Q: The target is a DNA alkylation repair protein from Macrococcus, or possibly one domain of it.

Target sequence: MILNLKTIKDTYQPHLNEVEAEAMSRYMRYQFPFLGIRKKDLAPINKLLFKTYTLPEGEGLKCLAQALFLEEEREYHYMAIRILERQKDTLYACDLYFLESLLLQHSWWDSIDDISPNIAGHIIKNRGEDELHRMWSWVKSDNFWLQRAGLLHQLKFKEQMNESLLIAMIDELKHEKEFFIRKAIGWILREYSKTNPDFVIRFVSNHQLSPLSEREAMKWMKTKRRESDDR

Starting minibinder: MRFSRPFESPEEKRRFYEELYEEYSDKIDRLIEERPEIGEYYGGARGLMDYQYDFYYYLENNNYEELERAMEEFEREFLR

Backbone model:
């Protein structure tokens, strides 16, 4: 039996909790309402759904994900991301347009930071290097959530980081005053410093980054140096 | 204001609150890394980044009263 929106909603409904919903919404700065299903309870529910039902494929998958994103409550948006991530090996470069549409719906750091490195990054790395123009269109857009998504698609690449692309994208964004952009620049550099610390040291030394970005970029390496000095 | 003190210039005052912001931002980063369970109820420890956003916003607008009030609220909720 193919998983559909009705089955998901019917499965979630008994777990609705108004007290938790208010707390979860407040924690996320009232960006969206919640059903009140905590992460520790939601994950087992979704695992059972994936065991019990077959996920739709192709256009059916995207239709279900879009239907979930049209719902008000954030747990449905999380489920849309989960089904796309489970089926990410079936996604192609043309599906980056669909991911872009989701990045623009109910945007906040939780959805951006899940979709970008885990799904868009997977597509680019495995299927769509010729589609880097899409990532560039995000970085050059007027929307800072798209800017953040374009930058962070490489967040988890480690040794597969395209360093020239990273430099170019940070140079495009380093003058933005937006907190979420300055933080993202620092974050991807900090994460990459775990793989290539010399690159990050040289980059920070040779580029004018905001104080926020620079401090974030260097945090892991400063902790590592301090531990070495303290023995 | 709890952290307020006489300042010789607006530049000295700004620098003081910049340093205070850095201190609290580091506290939040440490909580995110060392206590992931804090966020299990509230959508993950990374949600504490929204406090960093609030502090950054107040600092960038020289709104030191709101910055201190937000820092006190954060302390009550997560450090006590």
């Amino acid at each position: 039996m193919i998983l559909n929106l009705k089955t998901i909603k019917d499965t979630y409904q008994p777990h609705l909790n108004e007290v938790e919903a208010e707390a979860m919404s407040r924690y996320m700065r009232y960006q969206f309402p919640f059903l009140g299903i905590r992460k520790k309870d939601l994950a087992p529910i979704n695992k059972l759904l994936f065991k019990t039902y077959t996920l739709p494929e192709g256009e059916g998958l995207k239709c279900l994900a879009q239907a979930l994103f049209l719902e008000e409550e954030r747990e449905y948006h999380y489920m849309a991301i989960r089904i796309l991530e489970r089926q990410k090996d079936t996604l192609y470069a043309c599906d980056l347009y669909f991911l872009e549409s989701l990045l623009l719906q109910h945007s906040w750091w939780d959805s951006i930071d899940d979709i970008s490195p885990n799904i868009a990054g997977h597509i680019i790395k495995n299927r769509g290097e010729d589609e880097l123009h899409r990532m560039w269109s995000w970085v050059k857009s007027d929307n800072f959530w798209l800017q953040r998504a374009g930058l962070l698609h490489q967040l988890k690449f480690k040794e597969q980081m395209n360093e020239s692309l990273l430099i170019a994208m940070i140079d495009e964004l380093k003058h933005e005053k937006e907190f979420f952009i300055r933080k993202a620049i620092g974050w991807i550099l900090r994460e990459y410093s775990k793989t290539n610390p010399d690159f990050v040291i040289r980059f920070v030394s040779n580029h004018q980054l905001s104080p926020l970005s620079e401090r974030e970029a260097m945090k892991w390496m400063k902790t590592k140096r301090r531990e070495s000095d303290d023995r | 204001m709890r952290f307020s003190r006489p300042f010789e210039s607006p530049e000295e005052k700004r620098r003081f609150y910049e340093e205070l912001y850095e201190e609290y931002s580091d506290k939040i980063d440490r909580l995110i890394e060392e206590r992931p369970e804090i966020g299990e109820y509230y959508g993950g420890a990374r949600g504490l980044m929204d406090y960093q956003y609030d502090f950054y916003y107040y600092l960038e607008n020289n709104n030191y009263e709101e910055l201190e009030r937000a820092m006190e609220e954060f302390e009550r909720e997560f450090l006590r």

A: All structures and binding effects discussed here are computed predictions, not measurements.

Q: What does Q52E do in the binder's second helix?

A: It gives a better predicted binder, which becomes the best design so far. Q52 hydrogen-bonds to the target's K183, whereas E52 forms a salt bridge with that lysine and rests against the target's F179. The charge pairing probably outweighs repulsion from the target's nearby E216. The binder's S25 also gains a hydrogen bond to the target's K219.

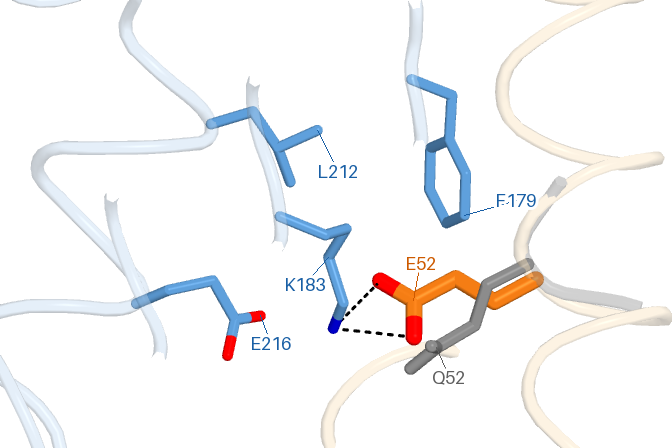
Q52E, with the old side chain in gray, the new one in orange, and target residues F179, K183, L212 and E216 in blue. These views use one predicted model apiece and draw its polar contacts as dashes; only those that persist from model to model count as bonds in the text.

Q: With E52 kept, what about E22D in the first helix?

A: This mutant is a poorer predicted binder, so E22 stays. Either acid lies against the target's R215 and forms a salt bridge with it, but the shorter aspartate loses a backbone hydrogen bond to that arginine, which may explain the decline.

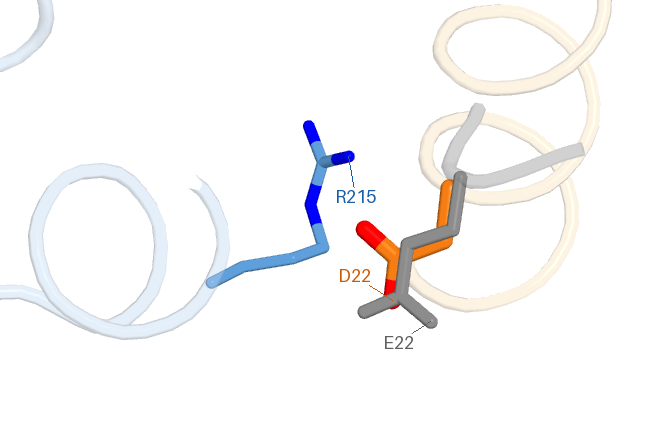
E22D beside the target's R215.

Q: How does D26E/Y42S/L48A fare?

A: It is a far poorer predicted binder and is set aside. In the first helix, D26 forms salt bridges with the target's R215 and K219, while E26 only grazes K219. The binder's loop residue Y42 sits against the target's Y78 and D110 and hydrogen-bonds to its D114, while serine makes only glancing contacts. In the second helix, L48A removes a light touch on the target's Y27.

Elsewhere, the binder's D29 gains a salt bridge to the target's K183, and E40 loses its backbone hydrogen bond to the target's K39. No single edit can be blamed.

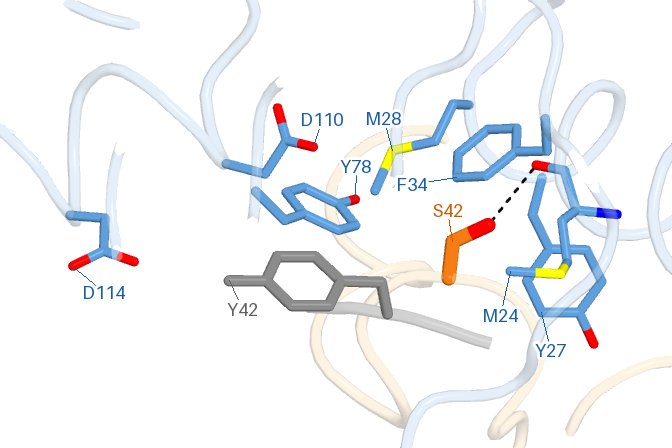
Y42S among target residues including Y27, Y78, D110 and D114.

Q: What happens with R46V/D50I/E52W, all in the second helix?

A: The result is a much poorer predicted binder, and none of the edits is kept. The mutant cannot be placed reliably on the target, so only the old contacts are informative. R46 lies against the target's W109 and W187 and pairs with its D113. D50 hydrogen-bonds to the target's W108 and W109, and E52 pairs with its K183. Hydrophobic replacements cannot reproduce these polar interactions, but which edit matters most is unclear.

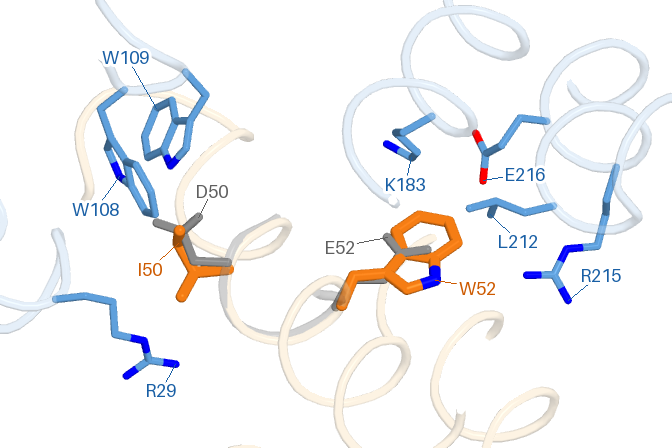
D50I/E52W with target residues including R29, W108, W109 and K183.

Q: And E40Y, in the binder's loop?

A: Predicted binding is about the same, so E40 remains. Glutamate makes a salt bridge with the target's R38 and a backbone hydrogen bond with its K39. Tyrosine instead leans on the target's K40, apparently an even trade.

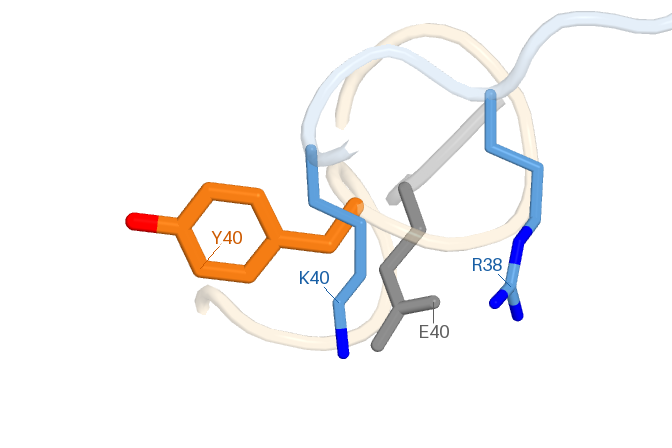
E40Y near the target's R38 and K40.

Q: What does D54L do in the second helix?

A: It makes a far poorer predicted binder and is dropped. Leucine still touches the target's R29 but cannot form the salt bridge that aspartate does, suggesting that this arginine needs an opposite charge as well as contact. The binder also loses D26's salt bridge to the target's K219 and D50's packing against the target's W108.

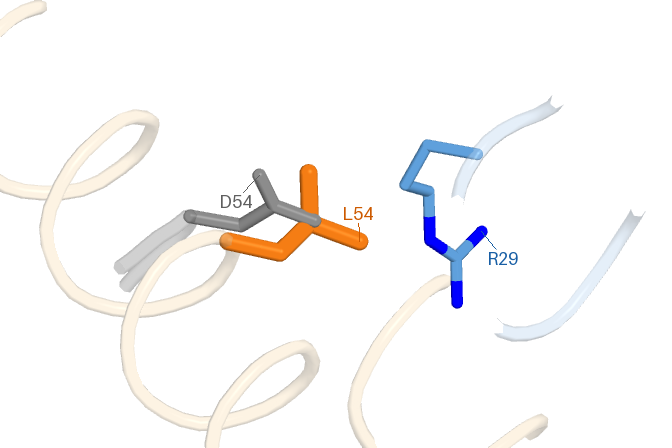
D54L beside the target's R29.

Q: How about E52R?

A: A much poorer predicted binder results, so E52 is retained. No dependable bound arrangement emerges for the mutant. Arginine would put a positive charge where glutamate pairs with the target's K183, plausibly turning attraction into repulsion.

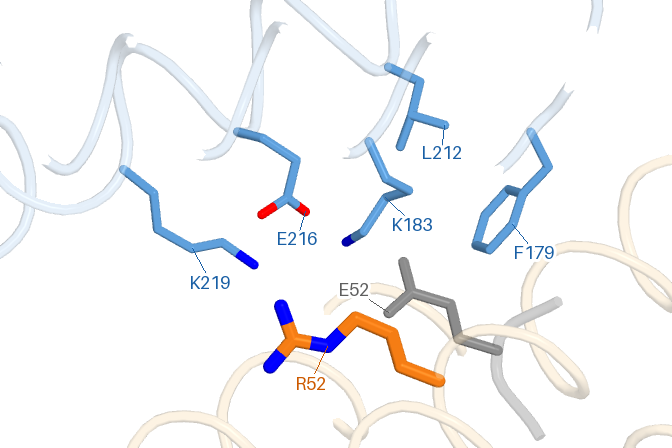
E52R with the target's F179, K183, L212, E216 and K219.

Q: What comes of D29H in the first helix?

A: It is a comparable predicted binder, and D29 stays. Aspartate forms a salt bridge with the target's K219 but also sits near its negatively charged E216. Histidine exchanges that mixed setting for packing against the target's R190 and K219, while the binder's S25 loses its hydrogen bond to K219. The gains and losses seem to cancel.

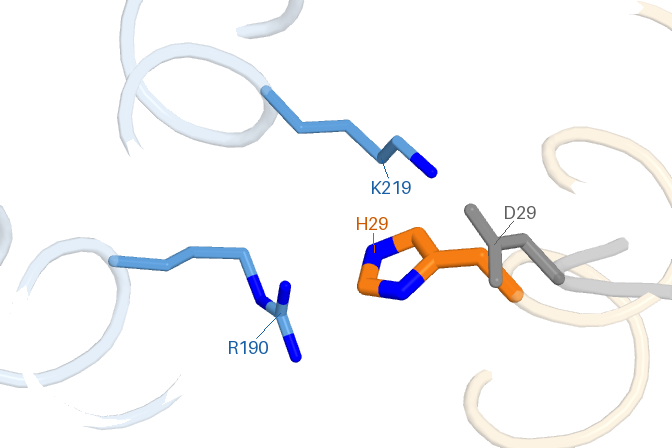
D29H near the target's R190 and K219.

Q: And Y53A in the second helix?

A: This is a better predicted binder and becomes the best design so far. Alanine touches the target's F179 and F180, as tyrosine does. Nearby, the binder's Y56 gains a hydrogen bond to the backbone of the target's K177, and Y57 now lies against and hydrogen-bonds to the target's E178. Removing the bulky ring may let this part of the helix settle against the target's loop. The gain comes despite losing E22's salt bridge to the target's R215 and S25's hydrogen bond to its K219.

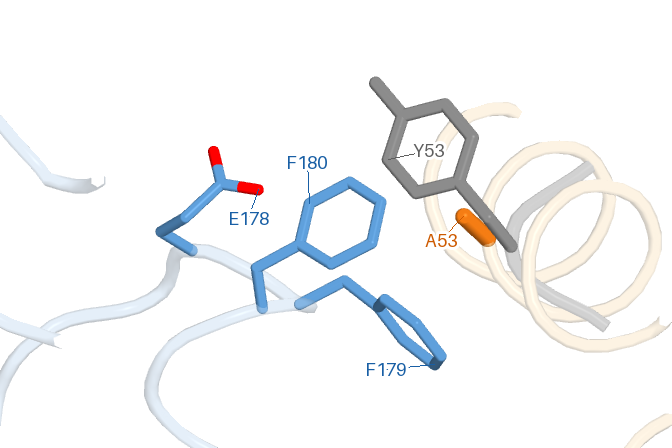
Y53A with the target's E178, F179 and F180.

Q: Building on Q52E/Y53A, what does E73H do in the third helix?

A: Predicted binding hardly changes, and the edit is not adopted. Glutamate forms a salt bridge with the target's R26, while histidine has no lasting contact with the target. That bridge appears to contribute little, although a new backbone hydrogen bond from the binder's E22 to the target's R215 could partly compensate.

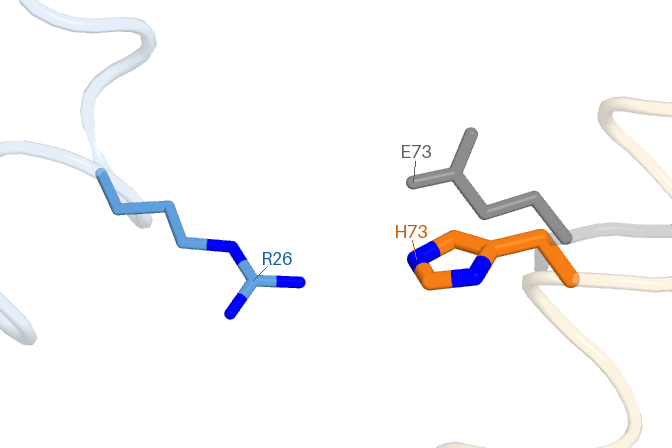
E73H and the target's R26.

Q: What about Y42E in the loop?

A: The mutant is an equivalent predicted binder, so Y42 stays. In the best design so far, this tyrosine only brushes the target's Y27. Glutamate contacts the target's Y78 and pairs with its R82, but approaches its acidic D114, which may offset the benefit. The binder's neighboring Y41 also shifts its packing from the target's R38 to M28.

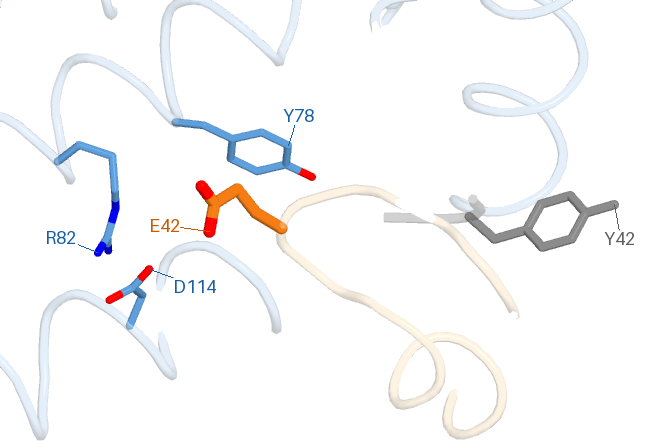
Y42E with the target's Y78, R82 and D114, the old binder overlaid on the new pose.

Q: How does E52L turn out?

A: It is a far poorer predicted binder and is discarded. Leucine keeps the contact with the target's F179 but gives up the salt bridge to its K183. The binder's M49 also comes away from the target's W109, F179 and F180, and new contacts from the binder's Y21 to the target's R215 and E216 apparently cannot make up for this. Together with glutamine and arginine, leucine points to negative charge as the useful feature at position 52.

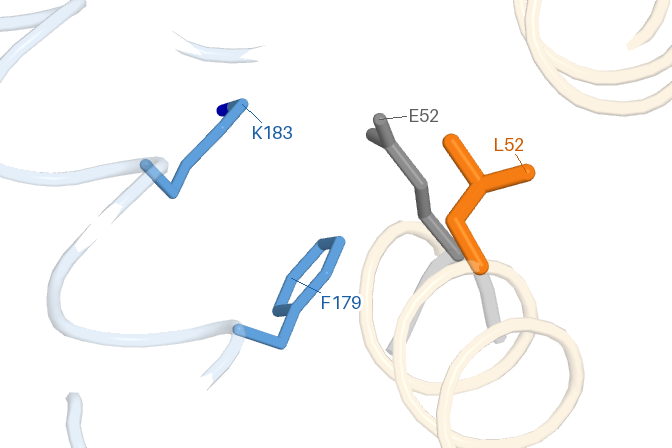
E52L beside the target's F179 and K183.

Q: What is the effect of G47S/A53E/Y56E in the second helix?

A: That combination yields a much poorer predicted binder, with no trustworthy placement on the target, and is not carried forward. G47 lightly touches the target's Y27 and W109, and A53 sits against its F179 and F180. Y56 contacts the target's F179 and L212 and hydrogen-bonds to its K177 backbone and R182. Charged glutamates probably suit this hydrophobic patch badly, and serine might crowd the glycine's site, but the effects cannot be separated.

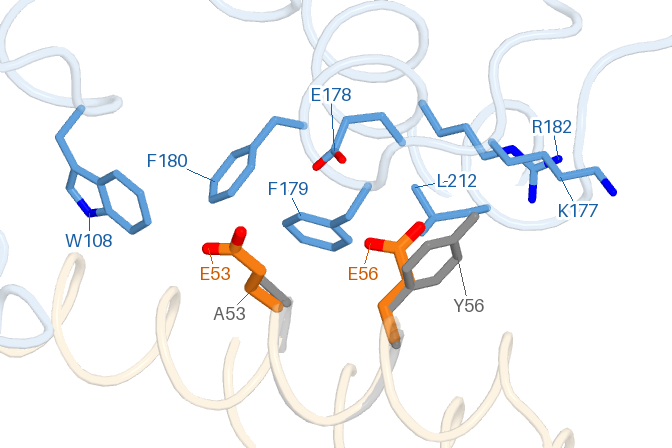
A53E/Y56E overlaid on the earlier design's pose, with target residues including K177, F179, F180, R182 and L212.

Q: And Y51G, in the same helix?

A: The mutant is a far poorer predicted binder, so Y51 is kept. Tyrosine rests against the target's R29, which glycine scarcely reaches, though the binder's D29 gains packing against the target's K219. Beyond the lost contact, glycine's flexibility may destabilize the helix.

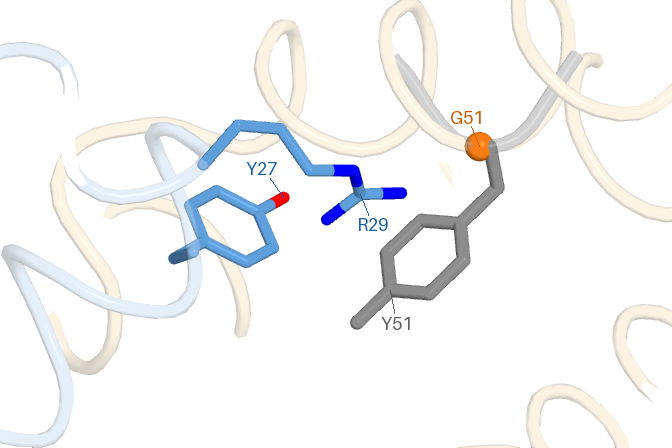
Y51G near the target's Y27 and R29.

Q: What does E40D/M49F/D50L do?

A: It produces a better predicted binder, now the best design so far. In the loop, E40 only skims the target's R38 and K39, whereas D40 makes a backbone hydrogen bond with K39 and lies against the target's K40. In the second helix, F49 keeps methionine's contacts with the target's W109, F179 and F180 and adds its K183. L50 gives up aspartate's hydrogen bonds to the target's W108 and W109, still nestles against those rings and R29, and reaches the target's F180, which the binder's A53 no longer touches.

Fuller hydrophobic coverage of this aromatic patch is a plausible explanation, but none of these edits appears alone, so the credit belongs to the set.

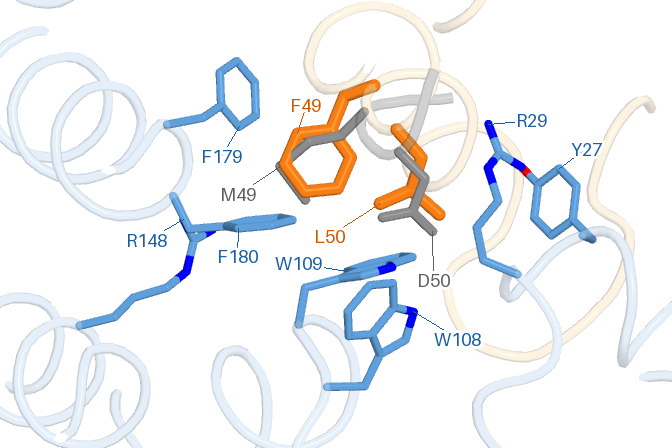
M49F/D50L among target residues including R29, W108, W109, F179 and F180.

Q: Which design is best overall?

A: The one carrying E40D/M49F/D50L/Q52E/Y53A. It is a far better predicted binder than the starting design, and its interface is modelled with confidence.

Final sequence: MRFSRPFESPEEKRRFYEELYEEYSDKIDRLIEERPEIGDYYGGARGLFLYEADFYYYLENNNYEELERAMEEFEREFLR

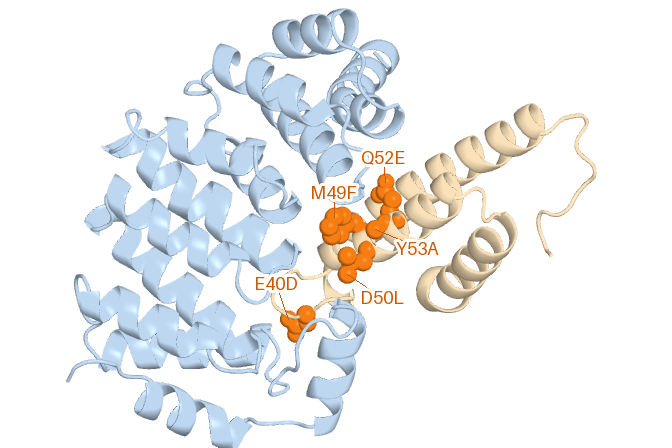
The whole final complex, with the target in pale blue, the binder in pale orange, and side chains that differ from the start as orange spheres.

Q: What does this target want from a binder?

A: The predictions favor a second helix that covers the target's W108, W109, F179 and F180 with hydrophobic side chains and matches the surrounding charges. Single edits give the clearest support for acids at binder positions 52 and 54, facing the target's K183 and R29, for tyrosine over glycine at 51, and for a small alanine over tyrosine at 53.

The binder's aromatic F49 and aliphatic L50 are favored as a group with D40. Its R46, paired with the target's D113, and Y56, against the target's F179 and L212, look worth keeping, though that evidence comes from combined edits. In the first helix, glutamate is preferred to aspartate at 22, and D26 retains its bridges to the target's R215 and K219. Binder positions 29, 40, 42 and 73 tolerate the single edits tried.

The predictions argue against removing or reversing the charge at 52, replacing the acid at 54 with a hydrophobic residue, putting glycine at 51 and, less certainly, placing acids at 53 and 56 against the target's hydrophobic patch.